The binder covered a patch of strands on a DUF5753 domain-containing protein from Thermomonosporaceae, where aliphatic and aromatic side chains lay bordered by charged loops and a helix bearing a glutamate. The binder was a nanobody, with three binding loops called CDR1, CDR2 and CDR3.

Target sequence: MGPLRPLNVPAGRHLMAWRTRLGRSTAIRNLDQLAVALQARRYRLVKLYQADELPGRPPLLWVFALGPDEHVRIAVGVRAMLGGGWAYYEAGRGARGYLSSCDNLKHATDQVDGLLKHRMFPSTW

Starting nanobody: QLQLVESGGGLVQAGGSMRLSCAASRNVFLPWMGWHRQAPGKQRELVAKIIIDITTYADSVKGRFTISRDNTKNTVYLQMNSLKVEDTAVYYCAARPDLDSPYYWGQGTQVTVSS

Modelled complex:
Amino acid sequence: MGPLRPLNVPAGRHLMAWRTRLGRSTAIRNLDQLAVALQARRYRLVKLYQADELPGRPPLLWVFALGPDEHVRIAVGVRAMLGGGWAYYEAGRGARGYLSSCDNLKHATDQVDGLLKHRMFPSTW
Amino acid sequence: QLQLVESGGGLVQAGGSMRLSCAASRNVFLPWMGWHRQAPGKQRELVAKIIIDITTYADSVKGRFTISRDNTKNTVYLQMNSLKVEDTAVYYCAARPDLDSPYYWGQGTQVTVSS
């Protein structure tokens, strides 16, 4: 749990953050399931689950594809949903990063695959 | 095996600037790249690293040094500004191709900052 929060912060937001932090092992388990599925599609993966590389950050699965001119990539995390269950999210995009419920691994895999294929023409960073 | 070649070191006056470069021998994305330094009589210490697109700096260099990479050339750079005598060291490029690999190290390049 982070530092003290204002009393008027929505309870749902704090509950989801608390559940996400307490569910780290669940997040890693779901990310590993997605990793197996993406590796079967020959994507290169980097698992950033250990805090000592990036202290205080949630576990992330980085997924890479080789484009004609550069590497294309997406970071995937797992968050608790307000209505229960867990979902895959693209990191850094808030609610717009929603990819799929973790219960629907095939859909999640297809979403990541589709995003990487559409990003094969990205600008360099 | 992966080989890393540093360039750009030398002698510079305090307050000056210098840019180090490190090129990797393989055309493959290296998710972990960074710079370490070793001053005479001291242990090698991390200066800056870039993990994919996230940068981390030692406190002693924050605001003065900038790490960047060119993924199309598998090259990492260290821009060093406002150099101090305390920055004098051999600077080593480092990379890891995956989490289970040890760091691969370059040969090092000497940076000497004169007062």

Nothing was measured: the structures were predicted, and each outcome came from comparing their computed interface scores. Every step was made on the baseline, the best design up to that point. All swaps were in the binder, and numbering ran sequentially along each chain, with no antibody scheme.

## Step 1: CDR2

Lys49 to Arg, Ile52 to Val and Ile54 to Glu were together predicted to weaken binding. Lys49 had formed a salt bridge with target Glu53, Ile52 had rested on the target's hydrophobic Val46, Leu48, Trp62 and Phe64, and Ile54 on its Leu54 and Arg57. The variant could not be placed reliably, so lost nonpolar contact was only a possible cause.

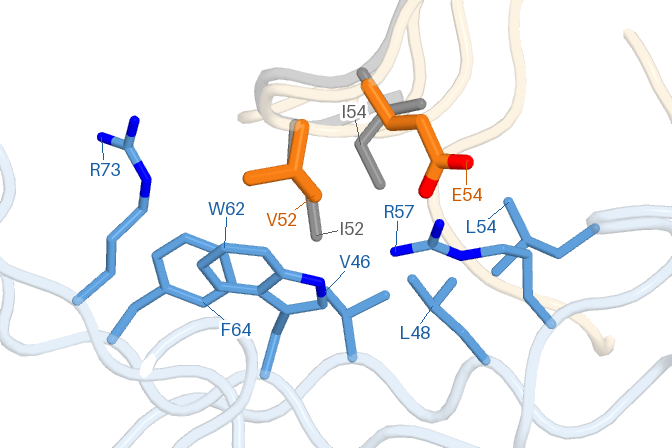
Ile52 to Val and Ile54 to Glu near target Leu54, Trp62 and Phe64, with old side chains gray, new ones orange and target residues blue. Throughout, dashed lines are the polar contacts of just the one model drawn; the description keeps to bonds found in a majority of the models.

## Step 2: CDR1 and CDR2

Val28 to Ser, Phe29 to His and Ile50 to Arg left predicted binding about the same, and the baseline stood. Like phenylalanine, His29 met target Phe64 and made a backbone hydrogen bond to target Arg44, but it exchanged contact with target His71 for a hydrogen bond to Glu70. Ser28 and Arg50 made no lasting contact.

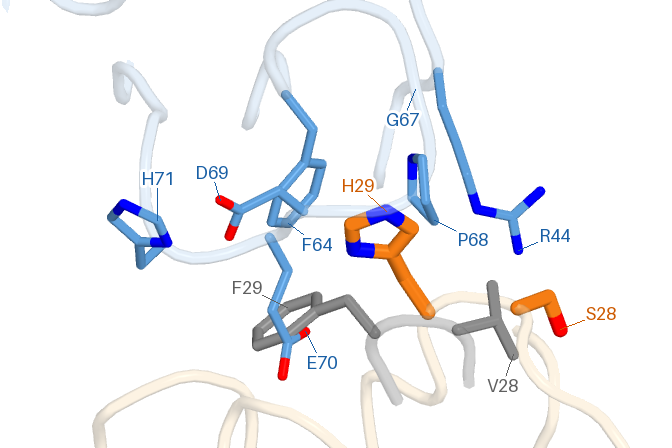
Phe29 to His and Val28 to Ser beside target Arg44, Phe64, Glu70 and His71.

## Step 3: CDR1 and CDR2

With Phe29 to Glu, Trp32 to Leu and Ile52 to Met, predicted binding was weaker. No dependable pose emerged. Glutamate put a charge where a ring had met target Phe64, and leucine's side chain could not replace the hydrogen bond from Trp32 to target Glu53; either might have mattered.

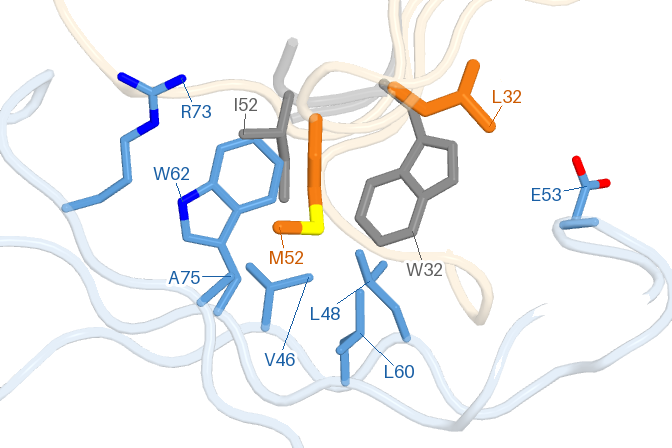
Ile52 to Met and Trp32 to Leu with target Val46, Leu48, Glu53 and Trp62.

## Step 4: CDR1 and CDR2

Swapping Pro31 to Trp and Ile51 to Arg was predicted to destabilize the complex. Pro31 had sat against target Val46, and Ile51 against target Leu48, Glu53 and Leu54. A bulky ring and a long charged chain may have fitted these largely nonpolar spots poorly, though the new arrangement was uncertain.

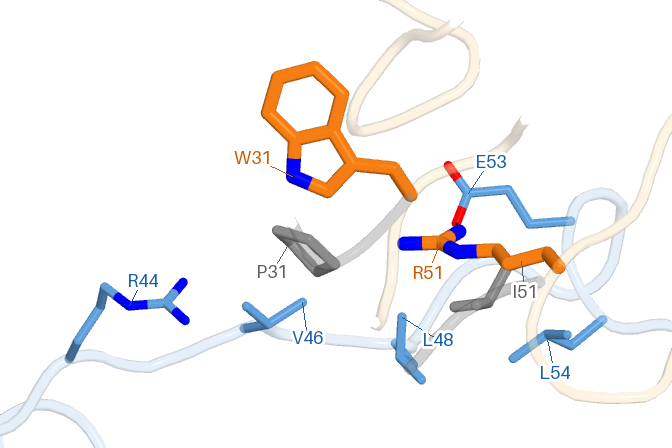
Ile51 to Arg and Pro31 to Trp near target Val46, Leu48, Glu53 and Leu54.

## Step 5: CDR1 and CDR3

The variant carrying Phe29 to Asp and Arg96 to His was inferior by the score. Arg96 had paired with target Glu53, a salt bridge that mostly neutral histidine would struggle to keep, and aspartate removed the ring lying on target Phe64 and His71. Without a trustworthy pose, both explanations remained inferences.

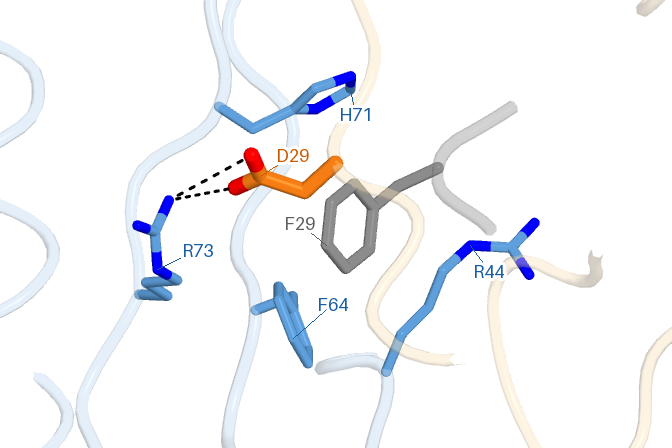
Phe29 to Asp with target Arg44, Phe64, His71 and Arg73.

## Step 6: CDR1 and CDR3

Predicted binding was weaker after Pro31 to Phe and Leu99 to Asn. Leu99 had only grazed target Lys47 and Gln50, while Pro31 had touched target Val46 and may have stiffened CDR1. The new contacts were unresolved, and neither swap could be singled out.

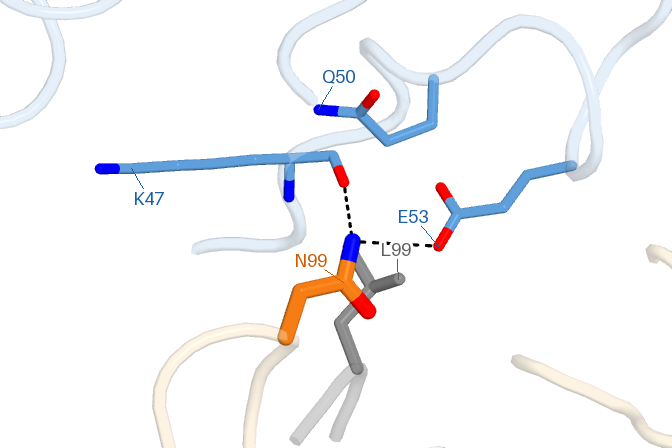
Leu99 to Asn beside target Lys47, Gln50 and Glu53.

## Step 7: CDR1 and CDR3

Phe29 to Tyr, Pro31 to Asn and Leu99 to Val were predicted to destabilize the complex. Tyrosine preserved the ring that had met target Phe64, but asparagine brought a polar group to the position facing target Val46, and valine shortened the reach of position 99. No reliable pose showed which mattered.

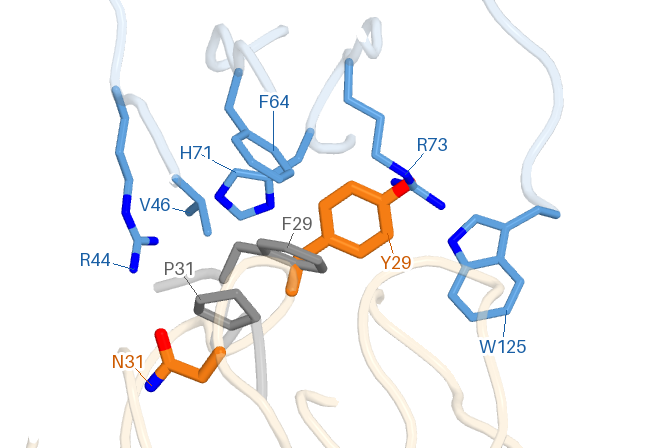
Phe29 to Tyr and Pro31 to Asn, laid onto the earlier design's pose, near target Arg44, Val46 and Phe64.

## Step 8: CDR1

Changing Phe29 to Ser and Trp32 to Asp gave a design inferior by the score. Two aromatic side chains were gone, and an acid replaced a hydrogen-bond donor to target Glu53. Charge repulsion was plausible, although the binder's placement was unclear.

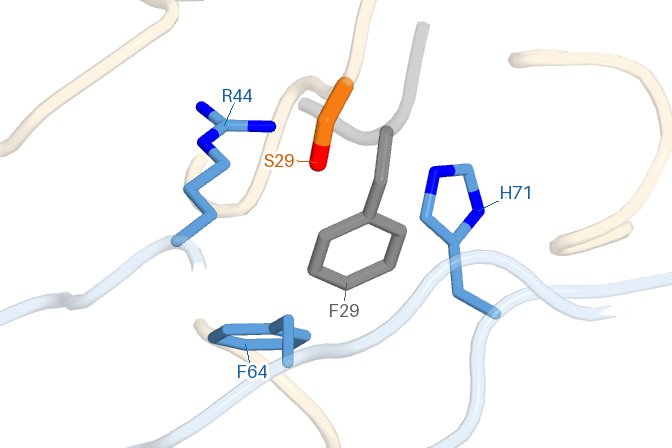
Phe29 to Ser, overlaid on the earlier design's pose, with target Arg44, Phe64 and His71.

## Step 9: CDR3

Arg96 to Lys and Leu99 to Met were predicted to strengthen binding, and both entered the baseline. Lys96 kept the salt bridge to target Glu53. Where leucine had merely brushed the surface, Met99 settled against target Lys47, Tyr49 and Gln50, perhaps through its longer, more flexible chain. Phe29 also gained contact with target Val46, while Ile51 lost its contact with target Glu53.

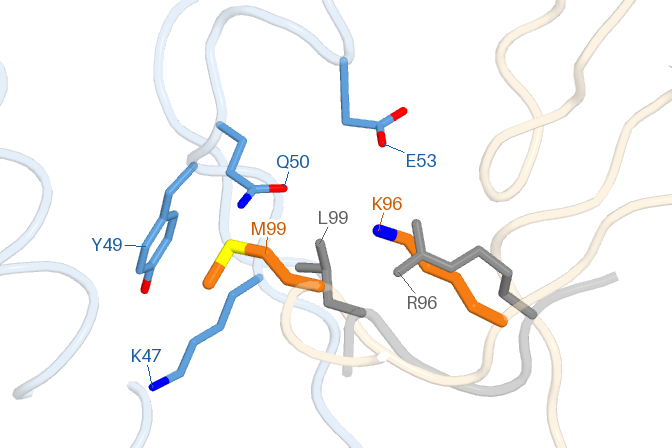
Leu99 to Met and Arg96 to Lys with target Lys47, Tyr49, Gln50 and Glu53.

## Step 10: CDR2 and CDR3

After Lys49 to Asn, Ile52 to Asp and Met99 to Trp, predicted binding was far weaker. Lys49 had hydrogen-bonded to the backbone of target Glu53. No convincing pose formed, but burying aspartate against target Trp62 and Phe64 would probably be costly, and tryptophan may have been too bulky for methionine's place.

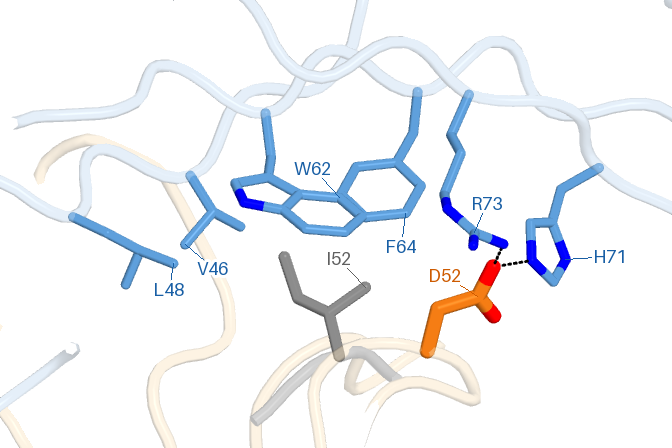
Ile52 to Asp amid target Val46, Leu48, Trp62 and Phe64.

## Step 11: CDR2 and CDR3

Ile52 to Tyr, Asp53 to Pro and Met99 to Leu were predicted to destabilize the complex greatly. Binder Asp53 had formed a salt bridge with target Arg73, which proline could not make. Proline might also have distorted CDR2, and tyrosine crowded the hydrophobic patch, but the model was too uncertain to tell.

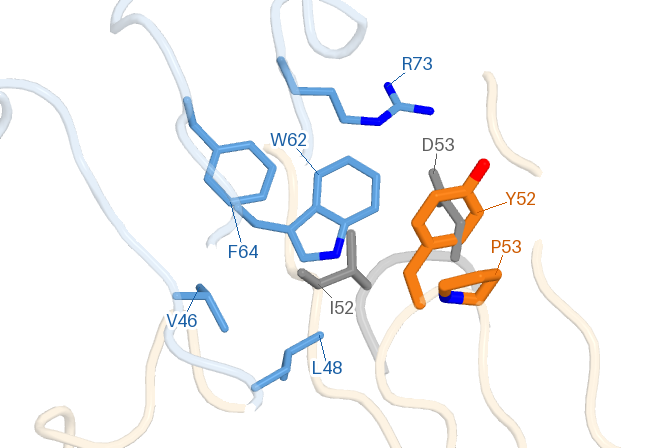
Ile52 to Tyr and Asp53 to Pro near target Trp62, Phe64 and Arg73.

## Step 12: CDR2 and CDR3

The pairing of Ile52 to Met with Asp98 to Glu was far inferior by the score. Ile52 had covered the target's hydrophobic patch, Asp98 had held no regular contact, and the variant lacked a reliable pose. The contacts did not explain so large a loss from such mild swaps.

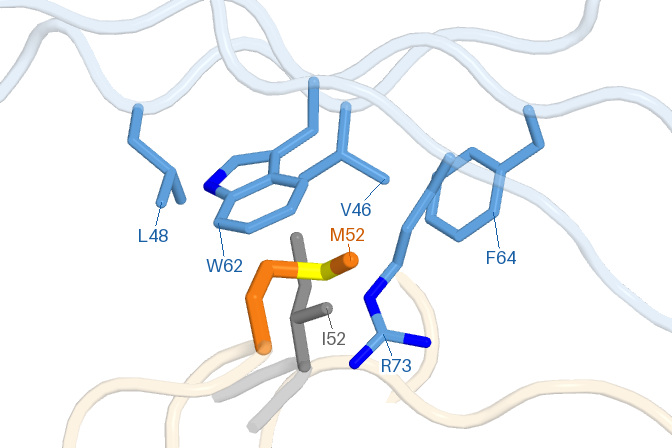
Ile52 to Met with target Val46, Leu48, Trp62 and Phe64.

## Step 13: CDR2

Ile52 to Met, Asp53 to Glu and Ile54 to Phe were predicted to stabilize the complex, and all were carried forward. Met52 kept isoleucine's hydrophobic partners and added target Arg73. Binder Glu53 lay against target Trp62, giving up the salt bridge to Arg73. Phe54 extended beyond target Leu54 to Arg57 and Leu60. Broader packing plausibly helped, and the contrast with step 12 suggested that Met52's value depended on the accompanying swaps.

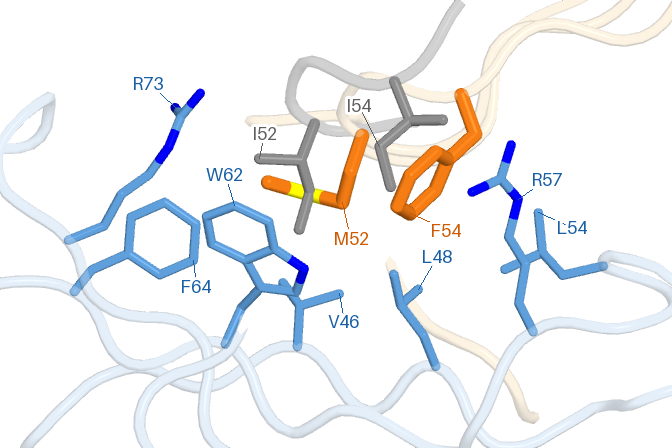
Ile52 to Met and Ile54 to Phe beside target Leu54, Arg57, Trp62 and Arg73.

## Step 14: CDR1 and CDR3

Pro31 to Glu with Tyr103 to Arg was predicted to weaken binding sharply. Tyr103 had hydrogen-bonded to target Glu53, and Pro31 had leaned on target Val46. A carboxylate would probably suit that valine poorly, though no firm pose was available to confirm it.

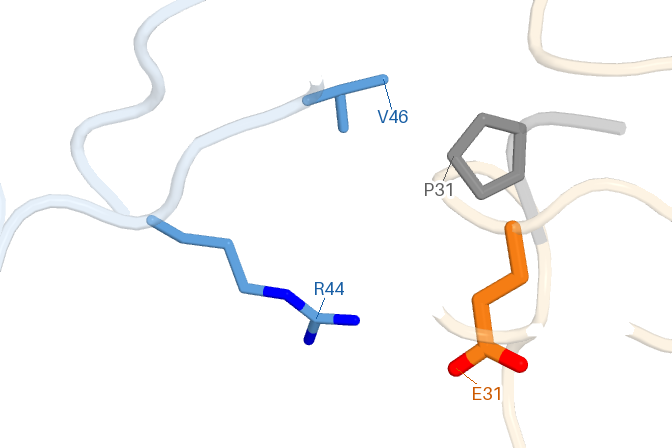
Pro31 to Glu near target Arg44 and Val46.

## Step 15: CDR2 and CDR3

Predicted binding was much weaker with Ile51 to Val and Met99 to Leu. Ile51 had contacted target Leu48, Glu53 and Leu54, and Met99 target Lys47, Tyr49 and Gln50. Both replacements were still hydrophobic but may have covered too little; their own contacts could not be established.

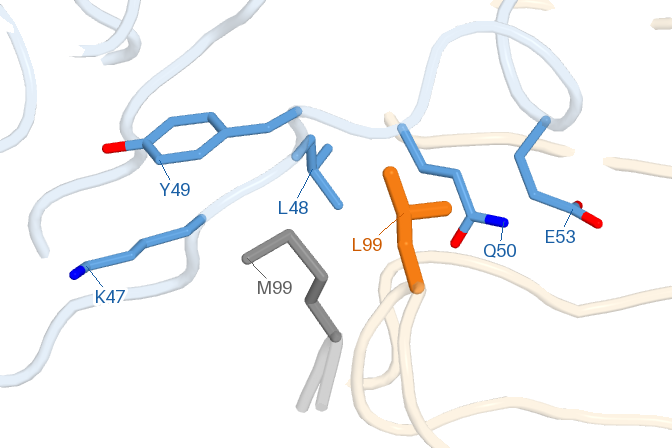
Met99 to Leu with target Lys47, Tyr49 and Gln50.

## Step 16: CDR2 and CDR3

Thr56 to Val and Tyr103 to Arg produced a design superior by the score, which became the baseline. Val56 lightly touched target Glu53 and Leu54, where threonine had made no stable contact, and Arg103 lost tyrosine's hydrogen bond. Phe29 gained backbone hydrogen bonds to target Arg44 and Glu70 and contact with Arg73, while Trp32 left target Val46 and Leu48, and Met52 left Val46.

The benefit may have come from this wider resettling. Because Arg103 was tolerated here, Glu31 became the likelier cause of the loss in step 14.

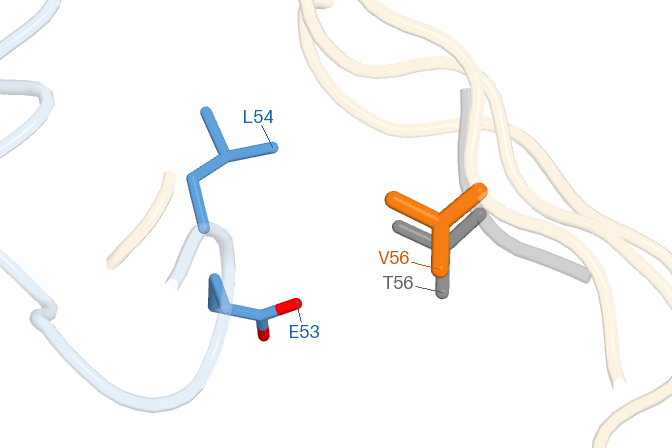
Thr56 to Val beside target Glu53 and Leu54.

## Step 17: CDR2 and CDR3

Met52 to Ile, Val56 to Ala and Met99 to Leu were predicted to weaken binding. Ile52 added target Val46, but Ala56 lost valine's light touch, and Leu99 traded target Gln50 and Glu53 for Val46. Binder Asp100 also lost a hydrogen bond to target Gln50. These losses seemed to outweigh gains that included a salt bridge from binder Glu53 to target Arg73.

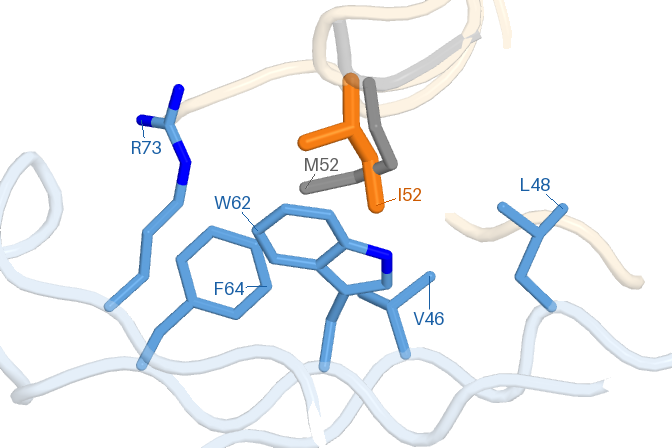
Met52 to Ile near target Val46, Trp62 and Arg73.

## Step 18: CDR2 and CDR3

With Met52 to Ile, Phe54 to Ile and Met99 to Leu, the design was far inferior by the score. Ile52 and Leu99 made the same contacts as in step 17, while Ile54 kept target Leu54 and Arg57 but missed Leu48 and Leu60. The steeper drop suggested that the ring's wider coverage mattered.

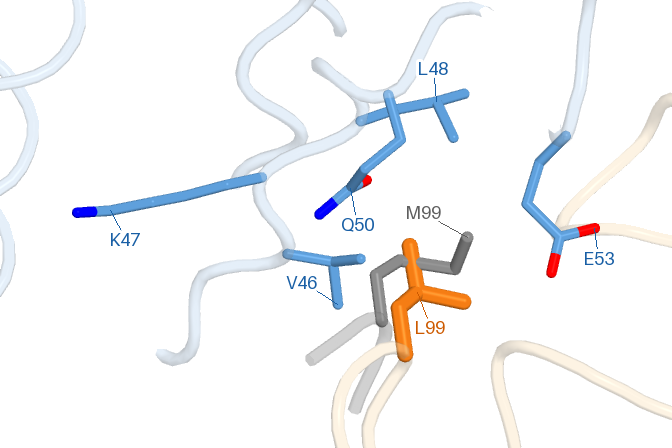
Met99 to Leu with target Val46, Leu48, Gln50 and Glu53.

## The final design and what the predictions favored

The best design came from step 16 and was far superior to the start by the score. It carried Ile52 to Met, Asp53 to Glu, Ile54 to Phe, Thr56 to Val, Arg96 to Lys, Leu99 to Met and Tyr103 to Arg, and its interface was predicted with confidence.

Final nanobody: QLQLVESGGGLVQAGGSMRLSCAASRNVFLPWMGWHRQAPGKQRELVAKIIMEFTVYADSVKGRFTISRDNTKNTVYLQMNSLKVEDTAVYYCAAKPDMDSPRYWGQGTQVTVSS

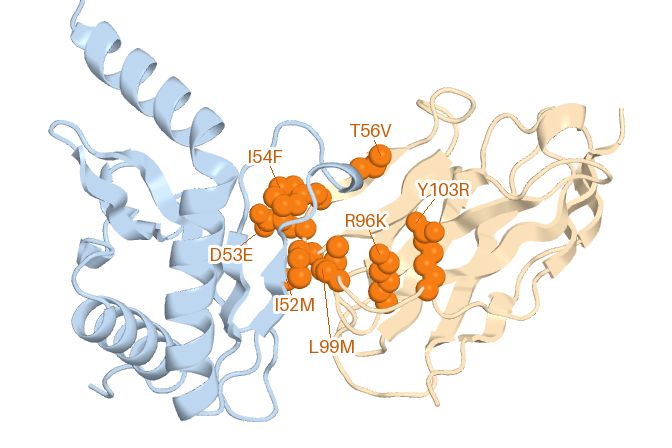
The whole final complex, with the target pale blue, the binder pale orange and side chains that differ from the start as orange spheres.

Since swaps always came in groups, preferences at single positions remained inferences. The predictions favored nonpolar coverage of the target's strands: a ring at binder position 29 against target Phe64, Pro31 against Val46, Ile51 and Phe54 over Leu48 and Leu54, and methionine or isoleucine at 52 against Trp62. Around target Glu53, they favored a hydrogen-bond donor at binder position 32, positive charges at 49 and 96, and a flexible methionine at 99 that also reached target Gln50.

They disfavored combinations that put acids at binder positions 29, 31, 32, 52 or 54, replaced Pro31, or shortened the side chains at 51, 54 or 99.